Q: What is the target, and where does the binder sit on it?

A: It is a helix-turn-helix DNA binding domain protein, possibly just one domain of it. The site spans a helical face and neighboring loops, both rich in arginine.

Q: The target sequence is MGSAHIHDVSASPSERLNLETSYLTVNEVADRYRTTPRTVQRWIREGRLRAVRLPGGRSYRIDEADLAAIEASA

The starting design, an 89-residue minibinder, is QEEYIKSPDIVRESLDEFESMFGPEDLNILSEENRRIFLEIRERLKEKVILLEENGPSEENGISVKEMDRYWDLLGPILDDYDERAAAQ

Predicted complex (target, then binder):
């Protein structure tokens, strides 16, 4: 189930799996920027970092592409 | 109708994320009510991980998507409480 056999095309089961692989958790973002998961949650709540909650009771996921806004602030 | 999370890996992932929000010293900053709510969520998730790992995937051993979504919704106000109290220190 959910094997990634379909590459980088229409939204299908494999594309959902790829999105999960390219998405970071709050903790992973916190580690990357040497901050706390609470701080990353605050960035999301304040609208400074785009994040989505996956369906099925999952927490926030952050698209790696959206991290550029934080990195570009320097 | 009701969707359930029956994967112990998914529930454990959620538990780990909840546990990462506060260490023991951080929990003392929360109000007593929010600390109790957070600890209750954590213990509930721990229990579900154990049930799923020991007894296998089932609705009885798992957690509904609705219940899990409620826990994620509750986390926001709890984090706000922490931020306000920590800033007042």
């Amino acid at each position: 189930m959910g094997s990634a056999h379909i590459h980088d095309v229409s939204a299908s089961p494999s594309e959902r799996l790829n999105l999960e692989t390219s998405y970071l958790t709050v903790n992973e973002v916190a580690d990357r920027y040497r901050t706390t998961p609470r701080t990353v949650q605050r960035w999301i709540r304040e609208g400074r970092l785009r994040a989505v909650r996956l369906p099925g009771g999952r927490s926030y996921r952050i698209d790696e592409a959206d991290l550029a806004a934080i990195e570009a602030s320097a | 109708q009701e969707e359930y999370i029956k994967s112990p890996d998914i529930v454990r992932e959620s538990l780990d994320e909840f546990e990462s929000m506060f260490g023991p010293e951080d929990l003392n900053i929360l109000s007593e009510e929010n600390r109790r709510i957070f600890l209750e969520i954590r213990e509930r998730l721990k229990e579900k991980v154990i049930l799923l790992e020991e007894n296998g995937p089932s609705e009885e051993n798992g957690i509904s998507v609705k219940e899990m979504d409620r826990y994620w919704d509750l986390l926001g106000p709890i984090l706000d409480d922490y931020d306000e109290r920590a800033a007042a220190q």

How much is known about their binding?

A: Every structure and outcome here is computed, so each is a plausible guess rather than a measurement. Each candidate is compared with its parent, the best design so far.

Q: Would the V65L/L75S candidate bind less well than the parent?

A: Yes, far less well, by prediction. In binder helix 4, Val65 rests on target Gly56 and Leu75 grazes target Gln41. The candidate has no reliable pose. Such light contacts hardly explain that, though serine may weaken the binder's own hydrophobic packing.

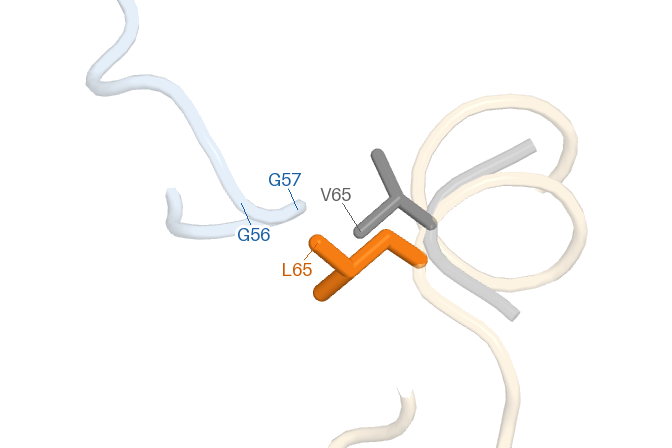
V65L near target Gly56 and Gly57, with the old side chain gray, the new one orange and target residues blue. These views use one predicted model apiece and draw its polar contacts as dashes; the description keeps to bonds found in a majority of the models.

Q: Imagine changing only E13Y. How would affinity compare?

A: Predicted affinity is lower. Glu13, in binder helix 1, forms salt bridges with target Arg58 and Arg61. Neutral tyrosine cannot replace them, which probably explains why no dependable pose emerges.

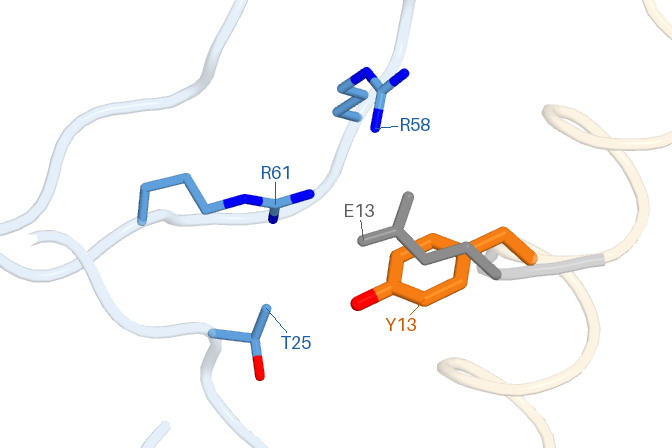
E13Y near target Thr25, Arg58 and Arg61.

Q: What is the verdict on I10Q/D26Y: tighter, looser or the same?

A: Looser, in the model. Position 10, in helix 1, moves from target Arg58 to Gly56, while position 26, in helix 2, gives up its salt bridge to target Arg38. The pose shifts and binder Glu13 loses target Arg58. New contacts elsewhere apparently fail to compensate.

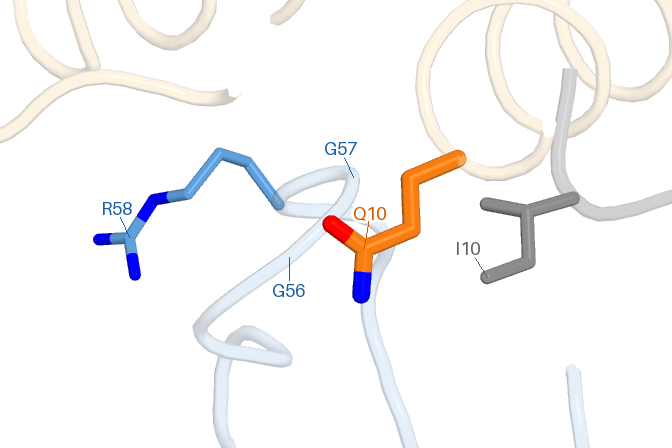
I10Q beside target Gly56, Gly57 and Arg58.

Q: Would L79M make a stronger or weaker binder?

A: Weaker, as computed. Leu79, in helix 4, lies against target Arg38, Gln41 and Arg45, and methionine keeps only the first two. Branched leucine may fit the hydrocarbon stems of those side chains better.

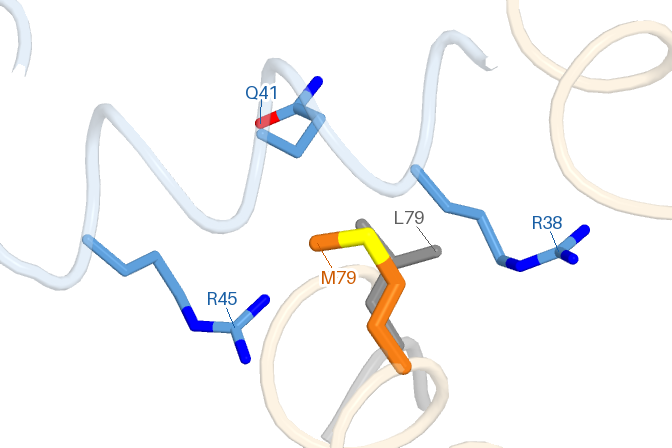
L79M among target Arg38, Gln41 and Arg45.

Q: Would V65Y/L79M be preferred over the parent?

A: No, the parent is expected to bind better. Tyr65 stays on target Gly56, and Met79 again misses Arg45. Binder Glu17 gains a hydrogen bond to target Gln41, but binder Trp72 loses target Arg58 and binder Asp73 loses its salt bridge to target Arg53.

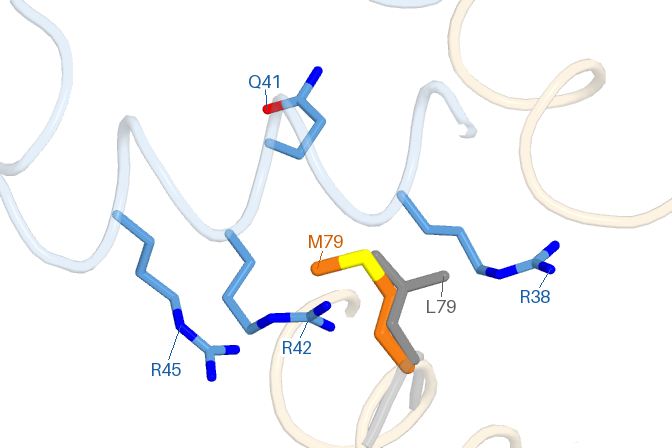
L79M near target Arg38, Gln41, Arg42 and Arg45, with the old binder laid onto the new pose.

Q: Is D69S/G76P positive, negative or null for affinity?

A: Most likely positive, by prediction, and it becomes the parent. Both positions are in helix 4. Ser69 gives up a salt bridge with target Arg53 and only brushes it. However, Pro76 packs against target Arg45, which glycine scarcely reached, and binder Asp80 now packs there too. Proline's ring may supply useful nonpolar surface, but neither substitution is tested alone.

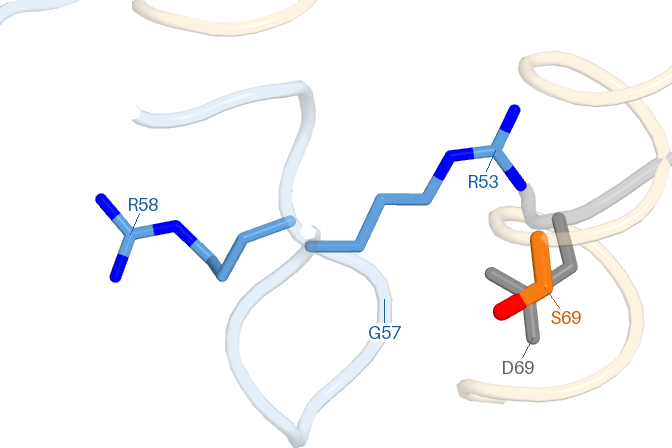
D69S near target Arg53, Gly57 and Arg58.

Q: Would M21L/W72Y bind less well than this parent?

A: Yes, less well in the model. Leu21, in helix 1, loses methionine's contact with target Gln41. In helix 4, Tyr72 stays against target Arg58 and Ser59 but loses tryptophan's Arg53 contact and its hydrogen bond to the Gly57 backbone. Binder Glu13 also loses its salt bridge to target Arg58.

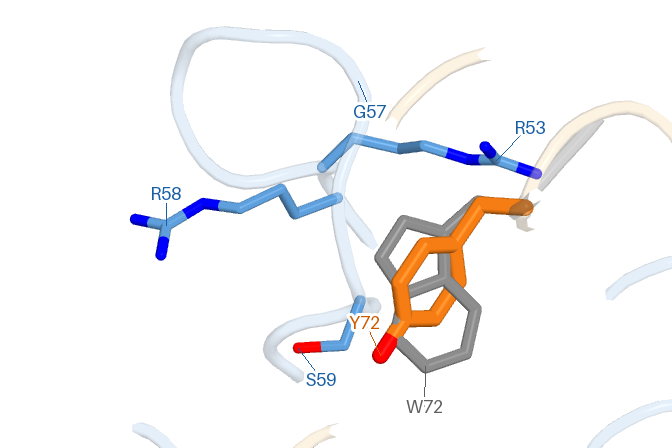
W72Y beside target Arg53, Gly57, Arg58 and Ser59.

Q: Suppose the only difference is D80N/D83N. How does affinity compare?

A: Computed affinity is much lower, with no trustworthy pose. In helix 4, Asp80 pairs with target Arg45, and Asp83 with Arg42 and Arg45. Asparagine keeps roughly the shape but removes the charge, suggesting that charge matters here.

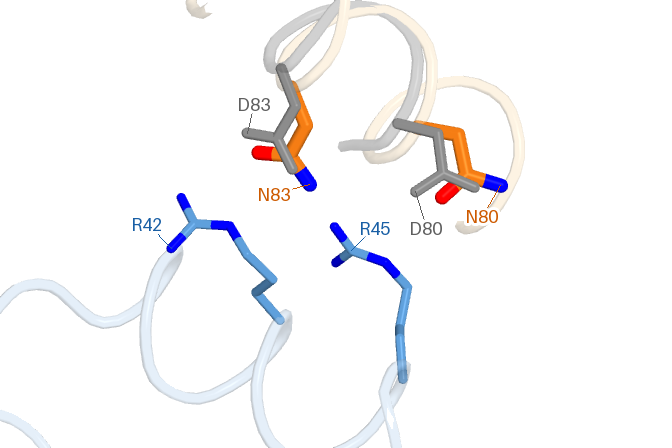
D80N/D83N near target Arg42 and Arg45, with the candidate laid onto the parent's pose.

Q: Tighter, looser or the same for S14N/W72Y?

A: Tighter, by prediction, and both are carried forward. Ser14, in helix 1, had no lasting target contact, whereas Asn14 hydrogen-bonds to the backbone of target Gly57 and Ser59. Tyr72 now lies against target Arg53 and Tyr60, and binder Glu13 gains a bond to the target's Ser59 backbone. Since W72Y fared worse alongside M21L, its value may depend on its partner, with asparagine's amide plausibly securing the loop.

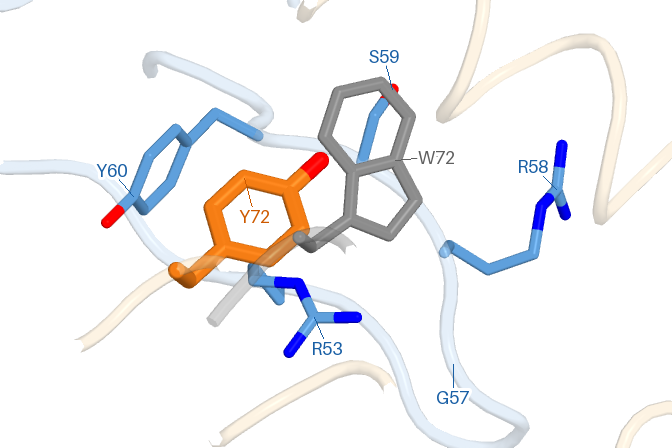
W72Y among target Arg53, Gly57, Arg58, Ser59 and Tyr60.

Q: Would you call L15F/V65E stronger or weaker?

A: Weaker, as modelled. Position 15, in helix 1, has no steady target contact either way. Glu65 sits on target Gly56 instead of Gly57, while binder Asn14 and Glu17 lose backbone hydrogen bonds to target Ser59 and Tyr60, respectively. Either substitution could be disturbing the fit.

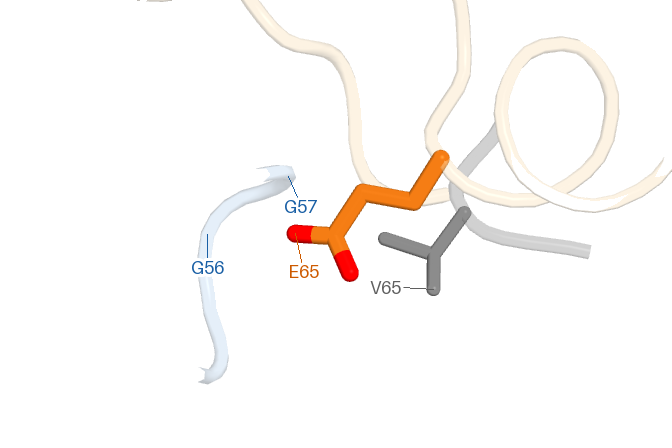
V65E beside target Gly56 and Gly57.

Q: Is M21V preferable to the parent for engaging the target?

A: Yes, it is predicted to bind better and becomes the parent. Val21 keeps the backbone hydrogen bond with target Arg38 and the Gln41 contact, and adds packing on Arg38. Binder Leu75 and Asp80 also settle against target Gln41 and Arg45, respectively. The compact side chain may allow a closer fit.

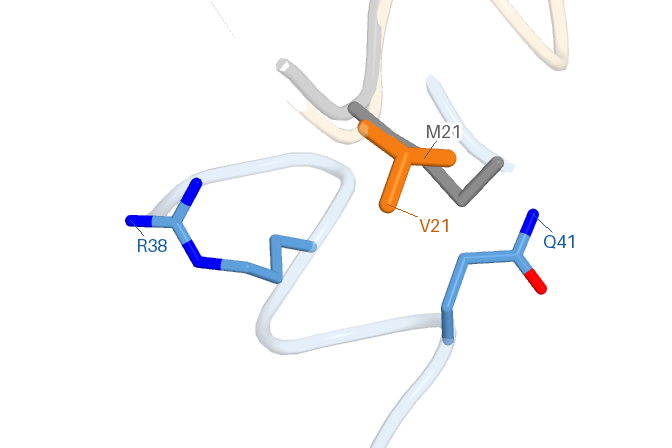
M21V beside target Arg38 and Gln41.

Q: How does S20H/S69D rate: positive, negative or null?

A: Null, most likely, on the predictions, so the parent stays. His20, in helix 1, adds target Asn27 to its Pro37 contact, and Asp69 turns a hydrogen bond with target Arg53 into a salt bridge. Those gains may be offset as binder Leu75 and Leu79 lose packing on target Gln41 and Arg38, respectively.

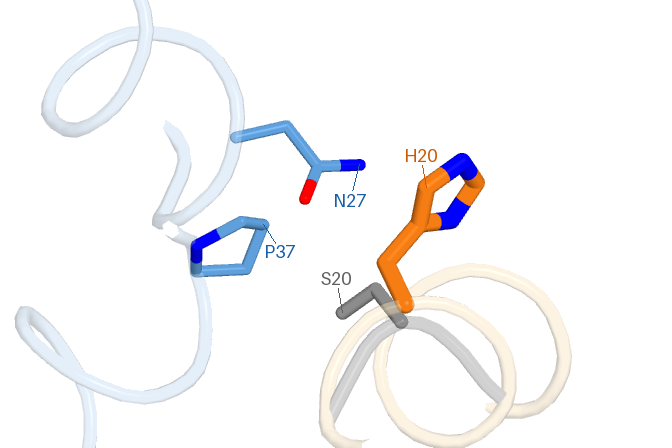
S20H near target Asn27 and Pro37.

Q: Would Y72W/D83E bind less well than the parent?

A: Yes, far less well, as computed. Glu83 preserves the salt bridge to target Arg42. Trp72 keeps target Arg53 but trades Tyr60 for Ser59, and binder Glu13 loses its hydrogen bonds to that serine. The larger ring may crowd the loop, though the longer acid could also contribute.

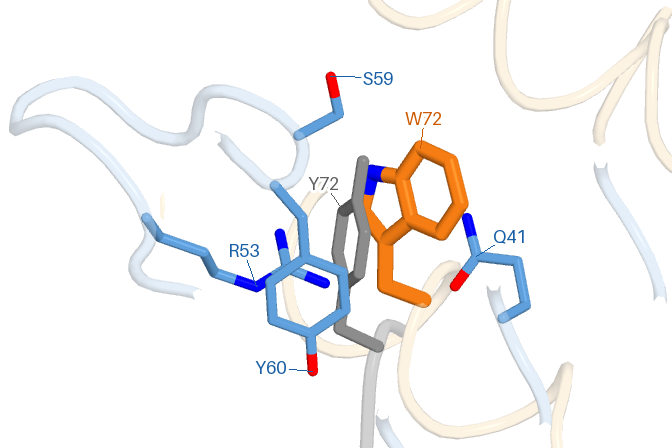
Y72W among target Gln41, Arg53, Ser59 and Tyr60.

Q: Picture the parent with M68T/Y72F. What happens to affinity?

A: It falls sharply in the model. Position 68, in helix 4, has only glancing contacts before and after. Phe72, lacking the hydroxyl, merely skims target Arg53 and Tyr60. Binder Glu13 and Asn14 each lose a hydrogen bond to target Ser59, and binder Ser69 loses its bond to target Arg53. The hydroxyl may help seat the ring, but M68T could share the blame.

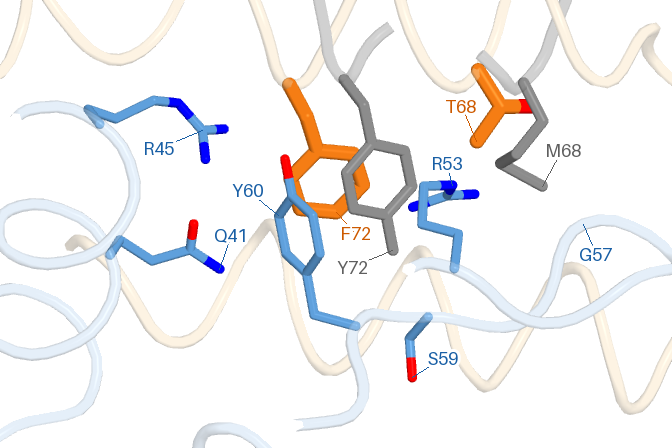
M68T/Y72F near target Arg53, Gly57, Ser59 and Tyr60.

Q: And the verdict on E13Y/N14Q?

A: Much looser, by prediction, with no credible pose. Tyrosine removes the charge paired with target Arg58 and Arg61, and glutamine may be too long for asparagine's bonds to the loop backbone.

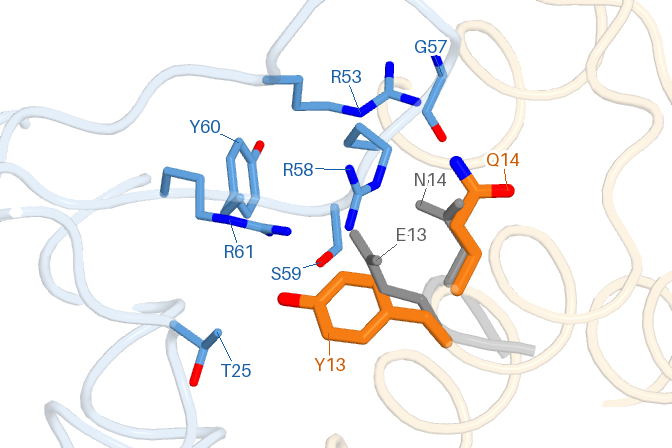
E13Y/N14Q near target Gly57, Arg58, Ser59 and Arg61, with the candidate laid onto the parent's pose.

Q: Does E13M give a stronger or weaker binder?

A: A far weaker one is expected, again without a reliable pose. Methionine approximates glutamate's length but cannot replace its salt bridges or side-chain hydrogen bonding with target Ser59. Together with the tyrosine results, this points to the carboxylate.

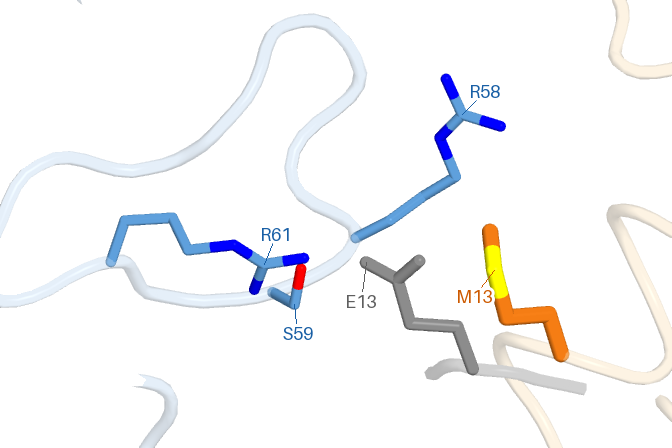
E13M near target Arg58, Ser59 and Arg61.

Q: Would D80N/D83E be preferred over the parent?

A: No, the parent is predicted to bind far better, and the candidate finds no convincing pose. Asn80 removes the charge facing target Arg45, while Glu83 lengthens the acid facing Arg42. Glu83 could still pair with that arginine in an earlier candidate, which casts suspicion on Asn80 without isolating it.

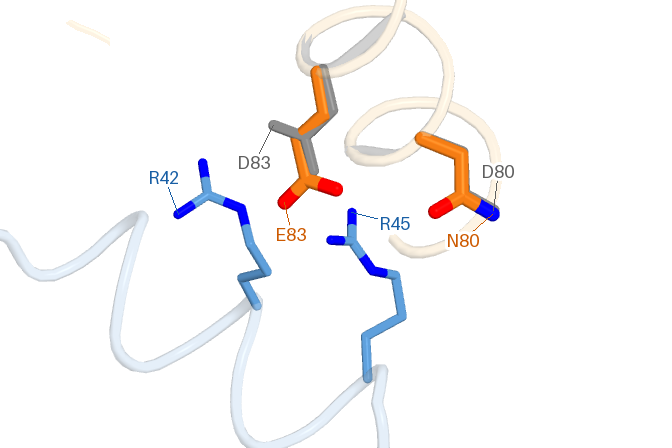
D80N/D83E near target Arg42 and Arg45, with the candidate laid onto the parent's pose.

Q: Which design comes out best?

A: The one carrying S14N/M21V/D69S/W72Y/G76P, which has a confidently modelled interface and is predicted to bind far better than the start. Its sequence is QEEYIKSPDIVRENLDEFESVFGPEDLNILSEENRRIFLEIRERLKEKVILLEENGPSEENGISVKEMSRYYDLLPPILDDYDERAAAQ

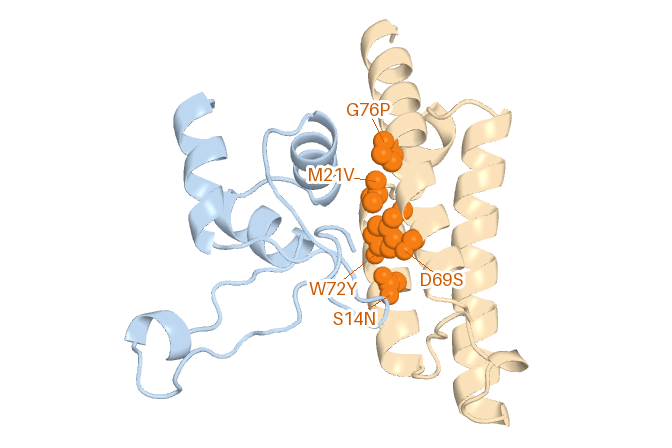
The final complex, with the target pale blue, the binder pale orange and side chains that differ from the start as orange spheres.

Q: What does this target want from a binder?

A: The predictions favor acids facing its arginines: Glu13 for target Arg58 and Arg61, Asp26 for Arg38, Asp80 for Arg45 and Asp83 for Arg42. At the target's loop, they favor binder Asn14 and Glu17 bonding to the backbone, with Tyr72 against target Arg53 and Tyr60. On the helical face, they favor close packing by binder Val21, Pro76 and Leu79. Support is clearest for Glu13, Val21 and Leu79, since these positions are changed singly.

They disfavor neutralizing those acids, methionine at 79 and, in the combinations tried, enlarging Val65 or replacing Tyr72 once Asn14 is present. An extra salt bridge appears to offer little when packing is lost elsewhere.